# Side-chain swaps in a nanobody against RuvC

The target was the crossover junction endodeoxyribonuclease RuvC from an unclassified member of the Spirochaetota.

Target sequence: MASNQKILGIDPGYDIVGWSILNDNFKVENYGVIKTSPGEEFDERLLSIHRGLNNIIEEFKPNCAAVEKVFFQKNVKTAIPVAKAVGVILLTLKLKGIVYTEYSPTEIKHSVTGYGRATKDQIYFMMKKLLKLDSIEGPDDAADALAIAICHQISGKNLSLK

Starting nanobody, numbered sequentially along the chain: QVQLVETGGGLVQAGGSLRLSCAASGSIFSTYVMGWFRQAPGKEREFVATISFTGINTYYADSVKGRFTISRDNGKNMVYLQMHSLKPEDTAIYYCAAGYNYNARSESYYDYWGQGTQVTVSS

Modelled complex:
């Protein structure tokens, strides 16, 4: 049987989570964001991420996920909520039976452009070529989630045994 | 970069029905969550209904639940609001909106808006 890989790409966050659905041969099915409201309590915002991700999984039925690793170098106050949101995201994937792979920002850039230190403009230029699109619509977080999914599709073709 | 145009508004007697249409042009329509909002004179714009990318999930304001049905046709780039059992309090300008946020019940989550169509329900 030919592979019917449907990748859920995830750009983690607390205020905004990017997501994408990529089918075989770099065919974009959909992409978007989950936003949370700063006026709500912390646990309600995490629940909103969980529910939003559940709904995306139920609507599109991906069979794997690719998640960007989050690295914190500054500002512990913003790092802790994002780390907890990442925990909710990974738990949600586990509960839905979705196998995931985590990628560093450098791995994602390298997969898309051939350069680990590519600029955002270089990444987006190569993404449009790979996806055969004139433009990528929507907020930056959604486009980043597309790049994460592309990285996984490229890596899966080359590294299925590791 | 999507343009939205609403049609189907008008004057109707209480208990009547109307179907609003929203035609989308421009970008890939299926990448949007679509919604309907309304604004009565002297009031803030309020959420009416939203529909997910493929149409599998729909959500309604409590005030319209059971009377209104949102649907979409991604092949025709159309979203619809079927309204039944109309009441005078449904009188408003109805706006079609498009956004990328899956949980989009607040107008702040919609990036693109139509100019609106007037619905007037007489008693």
């Amino acid at each position: 049987m030919a592979s019917n890989q449907k990748i859920l790409g995830i750009d983690p966050g607390y205020d905004i989570v990017g997501w994408s659905i990529l089918n075989d041969n770099f065919k974009v099915e959909n992409y978007g964001v989950i936003k949370t409201s700063p006026g709500e309590e912390f646990d309600e915002r995490l629940l909103s991420i969980h529910r939003g991700l559940n709904n995306i999984i139920e609507e599109f039925k991906p069979n794997c996920a690719a998640v960007e690793k989050v690295f914190f170098q500054k500002n512990v106050k913003t790092a802790i909520p994002v780390a907890k949101a990442v925990g909710v995201i990974l738990l949600t994937l586990k509960l839905k039976g979705i196998v995931y792979t985590e990628y560093s920002p450098t791995e994602i850039k390298h997969s898309v452009t051939g350069y680990g230190r590519a600029t955002k403009d270089q990444i987006y230029f190569m993404m449009k070529k790979l996806l055969k699109l004139d433009s990528i619509e929507g907020p930056d977080d959604a486009a980043d989630a597309l790049a994460i999914a592309i990285c996984h599709q490229i890596s899966g073709k080359n590294l299925s045994l590791k | 970069q999507v343009q939205l145009v609403e049609t189907g508004g008008g004057l109707v007697q209480a208990g009547g029905s109307l179907r609003l249409s929203c035609a989308a042009s421009g970008s890939i329509f299926s990448t949007y969550v679509m919604g309907w909002f309304r604004q009565a004179p002297g009031k803030e714009r309020e959420f009416v209904a939203t529909i997910s990318f493929t149409g599998i999930n729909t959500y309604y304001a409590d005030s319209v639940k059971g009377r209104f049905t949102i649907s979409r046709d991604n092949g025709k780039n159309m979203v619809y609001l079927q309204m039944h059992s109309l009441k005078p309090e449904d009188t408003a300008i109805y706006y079609c909106a498009a956004g990328y946020n899956y949980n989009a019940r607040s107008e702040s989550y919609y990036d693109y808006w139509g100019q609106g169509t007037q619905v007037t329900v007489s008693s």

All structures and outcomes below were computed, and none was checked by experiment.

## Tyr32→Asn and Tyr102→Lys

The first design paired Tyr32→Asn in CDR1 with Tyr102→Lys in CDR3, for a large predicted loss. Tyr32 had only grazed target Glu137, but Tyr102 had lain against target Asn55, Ile56 and Glu59, hydrogen bonding to Glu59 and the backbones of Val33 and Asn55. The variant could not be placed reliably; losing the well-connected Tyr102 seemed the likelier cause.

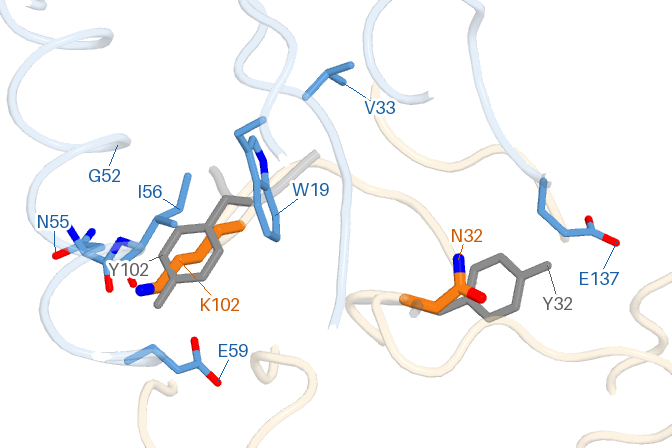
Tyr102→Lys and Tyr32→Asn laid onto the earlier pose, with old side chains gray, new ones orange and target residues, including Asn55, Glu59 and Glu137, blue. Here and below, any dashes link polar atoms that lie close in one sampled model; only those that persist from model to model count as bonds in the text.

## Ile56→Val and Tyr59→Gln

With Ile56→Val and Tyr59→Gln in CDR2, the nanobody was predicted to bind more tightly and became the incumbent. The smaller valine still rested against target Glu59, while glutamine gave up tyrosine's marginal contact with target Asn55. These small differences did not explain the gain.

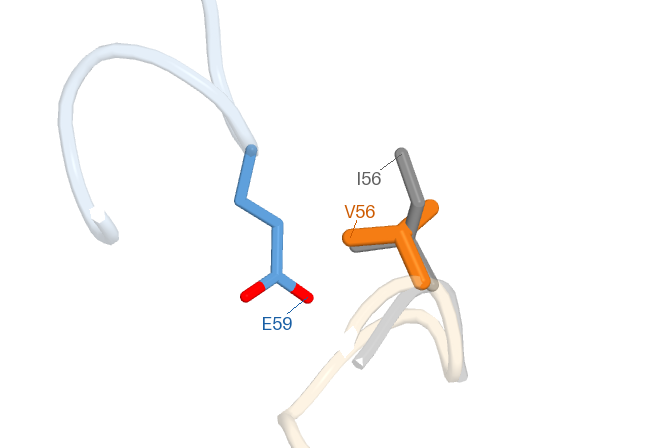
Ile56→Val beside target Glu59.

## Tyr102→Arg

Tyr102→Arg alone brought a large predicted loss. No dependable arrangement of the complex emerged. Although arginine could in principle pair with target Glu59, its flexible, charged chain probably could not replace a ring seated against target Asn55 and Ile56.

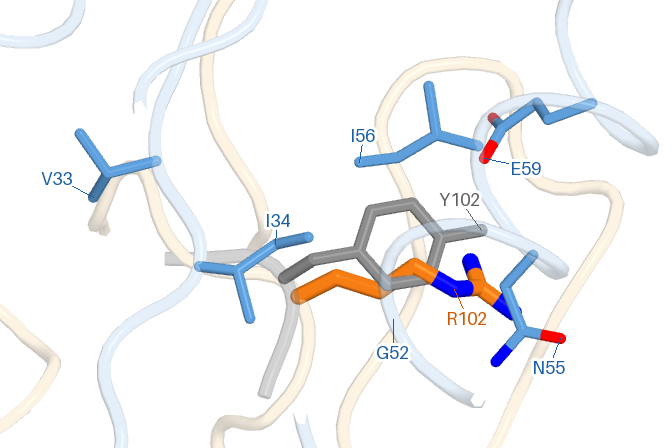
Tyr102→Arg laid onto the earlier pose near target Asn55, Ile56 and Glu59.

## Phe53→Leu and Asn103→Tyr

The design carrying Phe53→Leu and Asn103→Tyr was predicted to bind far more weakly. In CDR2, Phe53 had nestled against target Trp19, Asn30 and Phe60; in CDR3, Asn103 had hydrogen bonded to the side chain and backbone of target Ser48. The new complex was too uncertain to show which change mattered.

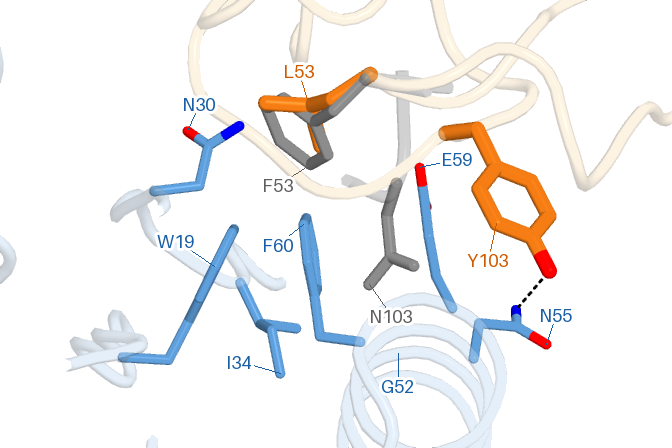
Phe53→Leu and Asn103→Tyr with target Trp19, Asn30, Asn55 and Phe60.

## Ser27→Arg

Ser27→Arg in CDR1 gave a predicted loss. Serine's hydrogen bond to target Glu137 became a salt bridge, but the binder's Tyr100 lost its packing against that glutamate and its backbone bond to target Val33. The disturbance to CDR3 may have outweighed the new charge pair.

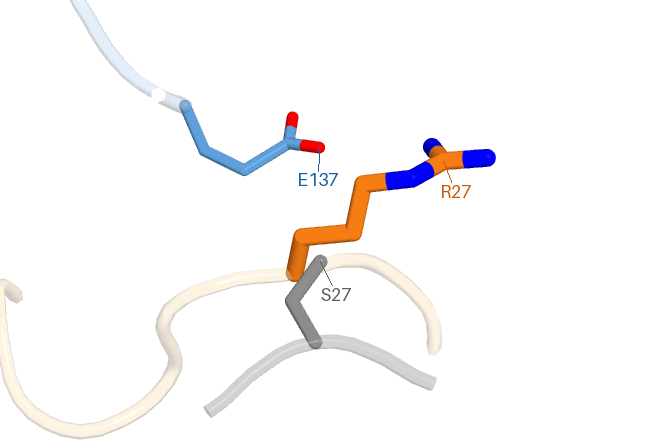
Ser27→Arg beside target Glu137.

## Phe53→Leu and Thr54→Tyr

A large predicted loss followed the CDR2 swaps Phe53→Leu and Thr54→Tyr. Leucine kept phenylalanine's packing partners but not its backbone bond to target Glu59. Tyr54 reached target Glu29 while forfeiting threonine's side-chain bond to Glu59. Despite new bonds from neighboring binder residues, the original arrangement around Glu59 appeared preferable.

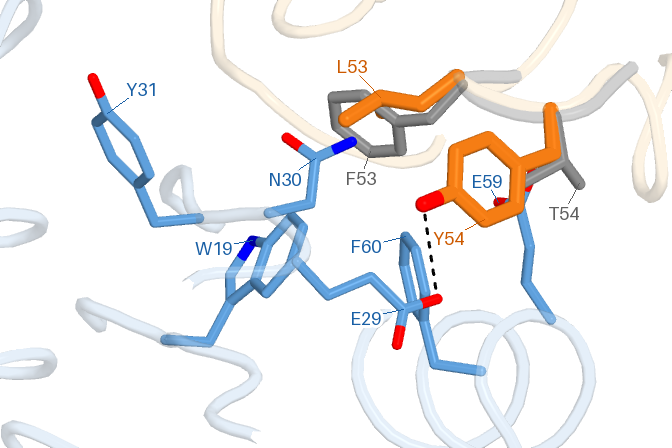
Phe53→Leu and Thr54→Tyr near target Trp19, Glu29, Glu59 and Phe60.

## Thr31→Tyr

After Thr31→Tyr in CDR1, the nanobody was predicted to bind more weakly. Threonine had just brushed target Asn30 and Tyr31, whereas the new ring leaned on that target tyrosine. The binder shifted, perhaps to accommodate the bulk, breaking the bonds from its Ser27 to target Glu137 and from its Tyr100 to target Val33.

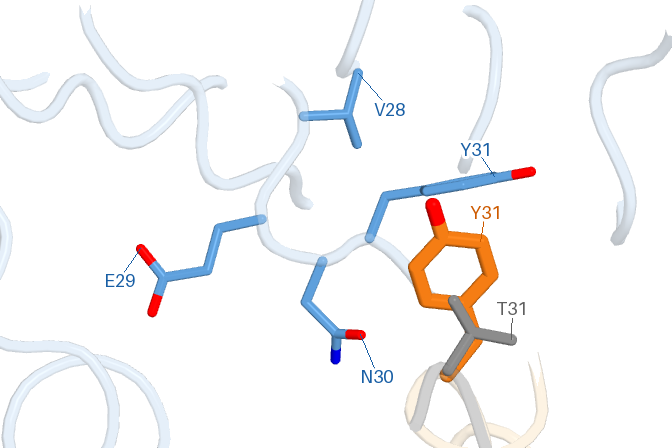
Binder Thr31→Tyr beside target Asn30 and Tyr31.

## Ser52→Asn and Tyr109→Leu

Combining Ser52→Asn in CDR2 with Tyr109→Leu in CDR3 produced a large predicted loss. Ser52 had hydrogen bonded to target Glu59, and Tyr109 had lain along target Lys35. The longer asparagine may have fitted poorly beside Glu59, but no trustworthy structure resulted, and neither swap was tried alone.

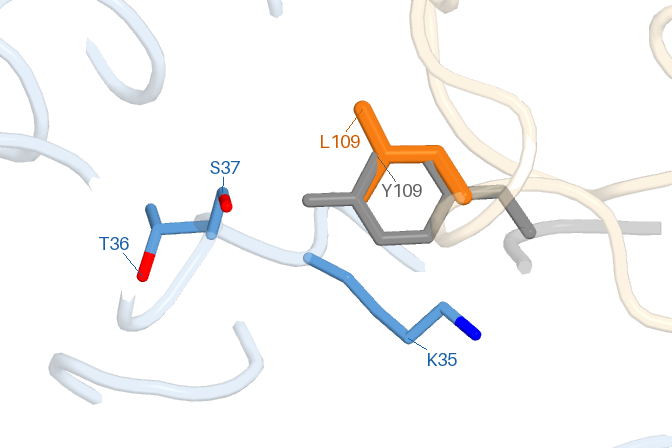
Tyr109→Leu near target Lys35, Thr36 and Ser37.

## Ser30→Glu and Asn101→Phe

Much weaker binding was predicted for Ser30→Glu in CDR1 with Asn101→Phe in CDR3. Ser30 had bonded to target Asn30 through its backbone, whereas Asn101 had used its side chain to hold the backbone of target Lys35. Phenylalanine cannot make that bond, a possible cause, though the variant's placement remained uncertain.

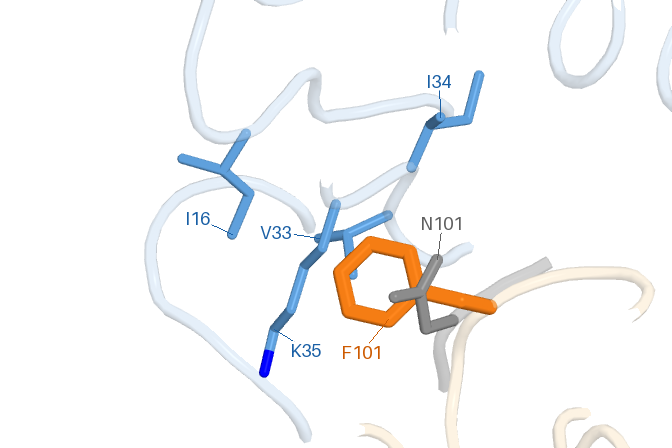
Asn101→Phe laid onto the earlier pose near target Val33, Ile34 and Lys35.

## Phe53→Leu and Tyr102→Ser

Phe53→Leu together with Tyr102→Ser led to a large predicted loss. The swaps removed one ring from target Trp19 and Phe60 and another from target Asn55 and Ile56, and no convincing complex remained. Serine kept a hydroxyl, but was presumably too short to put it where tyrosine had.

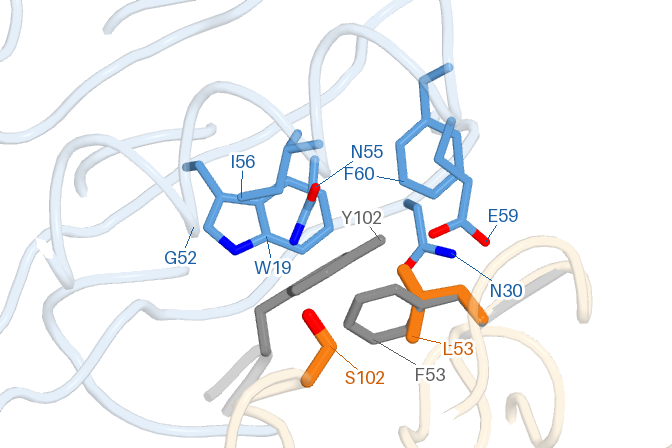
Tyr102→Ser and Phe53→Leu laid onto the earlier pose near target Trp19, Asn55, Ile56 and Phe60.

## Asn101→Lys and Tyr109→Ala

The CDR3 pair Asn101→Lys and Tyr109→Ala left the nanobody predicted to bind far more weakly. Both original residues had contacted target Lys35. The new geometry was unresolved, but exchanging a backbone-binding amide for a positive charge beside that lysine was plausibly unfavorable.

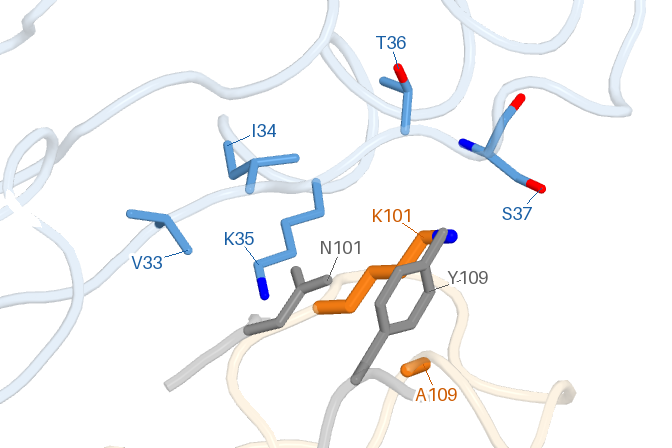
Asn101→Lys and Tyr109→Ala along target Val33 through Ser37.

## Phe53→Asn and Asn57→Tyr

Phe53→Asn and Asn57→Tyr in CDR2 yielded a predicted gain, and both entered the incumbent. Asn53 gave up target Trp19 and the backbone bond to Glu59, but stayed against Asn30 and Phe60 and added a hydrogen bond to Asn30. Tyr57 settled onto target Asn55 and Glu58, on a helix that asparagine had scarcely reached. Either swap, or both, could have supplied the benefit.

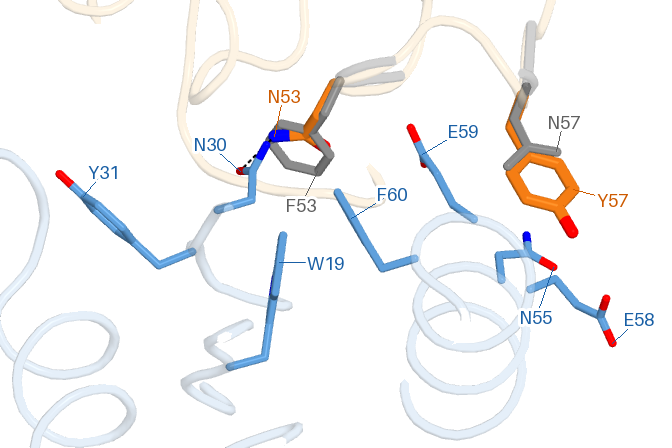
Phe53→Asn and Asn57→Tyr with target Asn30, Asn55, Glu58 and Phe60.

## Tyr109→Ser

The design with Tyr109→Ser was predicted to bind more tightly and became the incumbent. Tyrosine had rested on target Lys35 and bonded to the backbone of Ser37; serine made no lasting contact. Meanwhile the binder's Tyr100 regained packing against target Glu137, lost in the preceding design, so the smaller residue may have let CDR3 settle better.

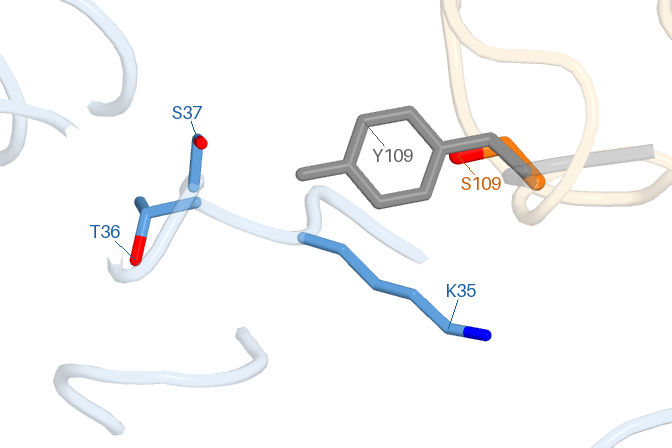
Tyr109→Ser near target Lys35, Thr36 and Ser37.

## Tyr102→Phe

Tyr102→Phe resulted in a predicted loss. The ring stayed against target Asn55 and Ile56, and the backbone bond to Val33 survived. Without the hydroxyl, however, the hydrogen bonds to target Glu59 and the Asn55 backbone disappeared, suggesting that packing supplied only part of tyrosine's value.

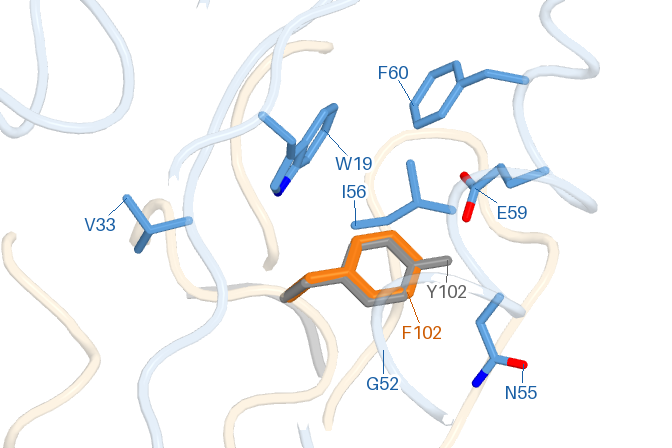
Tyr102→Phe among target Val33, Asn55, Ile56 and Glu59.

## Asn53→Phe and Asn101→Gly

For Asn53→Phe with Asn101→Gly, the outcome was a large predicted loss. Phenylalanine recovered target Trp19 but dropped the bond to Asn30. Glycine released target Lys35, and the binder's adjacent Tyr100 lost its backbone bond to target Val33. A loosened CDR3 was one plausible explanation, although the swaps were not separated.

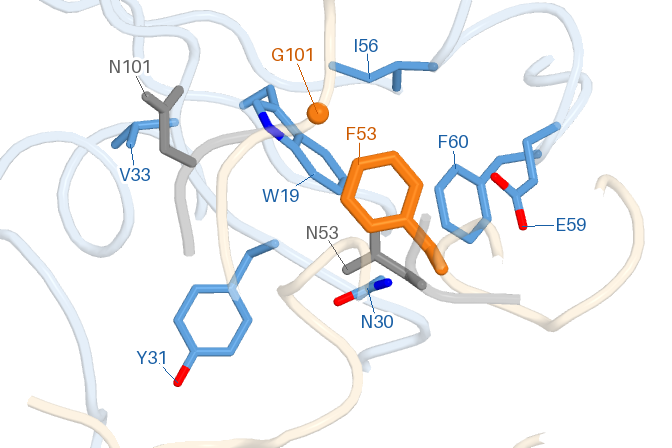
Asn53→Phe and Asn101→Gly with target Trp19, Asn30, Val33 and Phe60.

## Asn101→Tyr

With only Asn101→Tyr, the nanobody was predicted to bind much more weakly. The ring lay against target Val33 and Lys35, but the hydrogen bond to the Lys35 backbone was gone. Added surface apparently could not substitute for a well-placed amide.

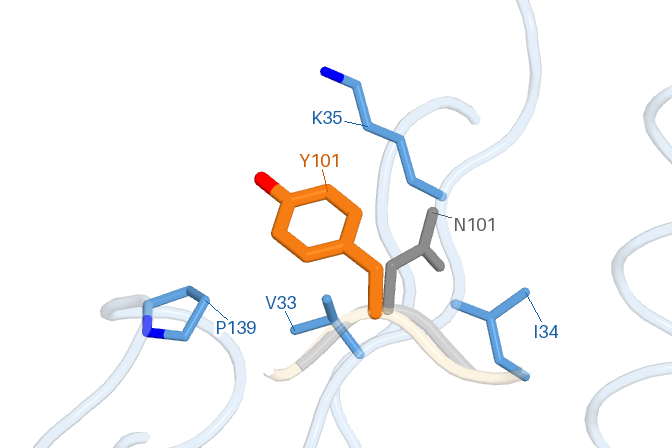
Asn101→Tyr beside target Val33, Ile34 and Lys35.

## Ile28→Arg and Asn53→Phe

Pairing Ile28→Arg in CDR1 with Asn53→Phe caused a large predicted loss. Isoleucine had held no stable contact, and arginine merely skimmed target Val28 through Tyr31. Phe53 again reached target Trp19 at the cost of the Asn30 hydrogen bond. The binder's Thr54, Tyr57 and Tyr102 also lost contacts with the target helix, hinting at poorer seating overall.

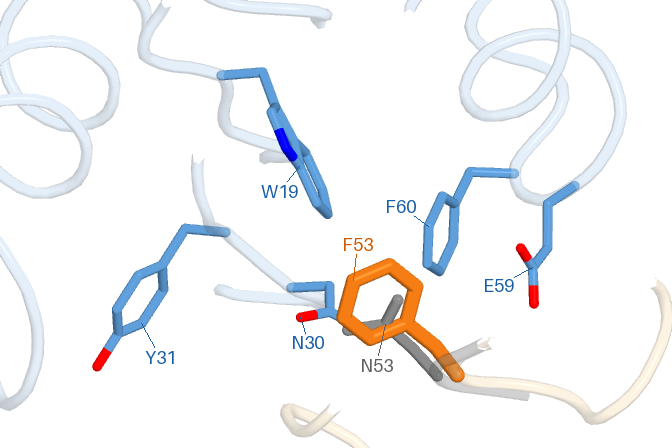
Asn53→Phe near target Trp19, Asn30, Glu59 and Phe60.

## Tyr57→Arg

Tyr57→Arg left predicted binding essentially unchanged, and the incumbent stayed. Arginine remained against target Asn55, added a hydrogen bond to it and replaced ring packing on target Glu58 with a salt bridge. The cost of desolvating and ordering arginine may have offset those polar interactions.

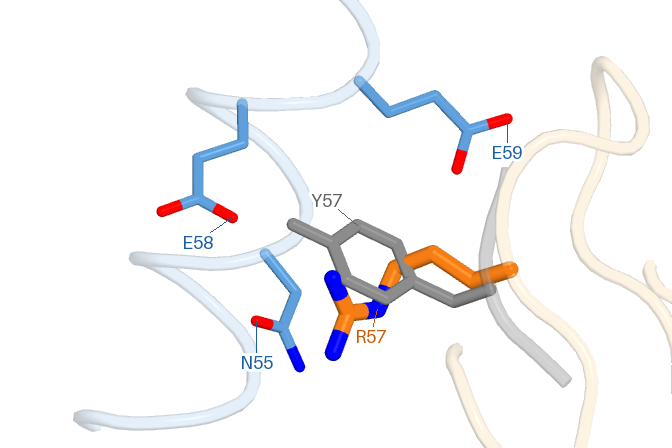
Tyr57→Arg beside target Asn55, Glu58 and Glu59.

## The final design and what the target favors

The best design carried Phe53→Asn, Ile56→Val, Asn57→Tyr, Tyr59→Gln and Tyr109→Ser, and was predicted to bind far more tightly than the starting nanobody.

Final sequence: QVQLVETGGGLVQAGGSLRLSCAASGSIFSTYVMGWFRQAPGKEREFVATISNTGVYTQYADSVKGRFTISRDNGKNMVYLQMHSLKPEDTAIYYCAAGYNYNARSESSYDYWGQGTQVTVSS

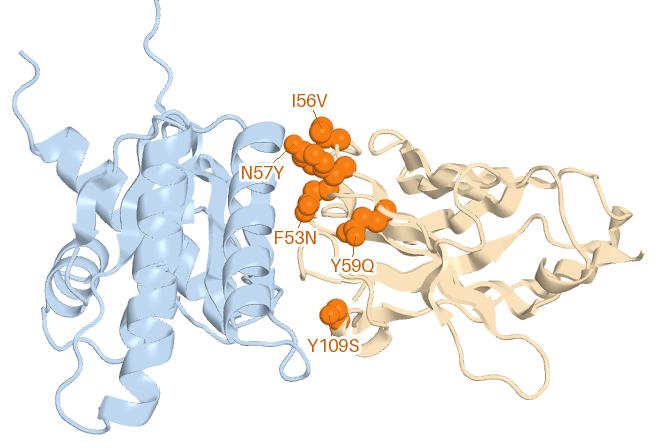
The final complex, with the target pale blue, the binder pale orange and side chains that differ from the start as orange spheres.

In CDR3, the predictions favored keeping Tyr100, Asn101 and Tyr102. Both tyrosines paired their backbones with target Val33, and Tyr100 covered target Tyr31 and the Glu137–Pro139 loop. Position 101 did best with a small amide bonded to the target's Lys35 backbone, and position 102 with both a ring and a hydroxyl against the target helix. At 109, serine was preferred to tyrosine despite making no stable contact.

In CDR2, they favored the small hydroxyl residues Ser52 and Thr54 around target Glu59, with Val56 alongside and Asn53 bonded to target Asn30, although these positions were changed only in paired swaps. Position 57 accepted either tyrosine or arginine, both long enough to reach target Asn55 and Glu58.

The predictions argued against replacing binder Asn101 or Tyr102 and against bulky residues at 27 or 31 in CDR1. A new salt bridge or aromatic contact brought no predicted gain when it came with the loss of Tyr100's backbone bond to target Val33.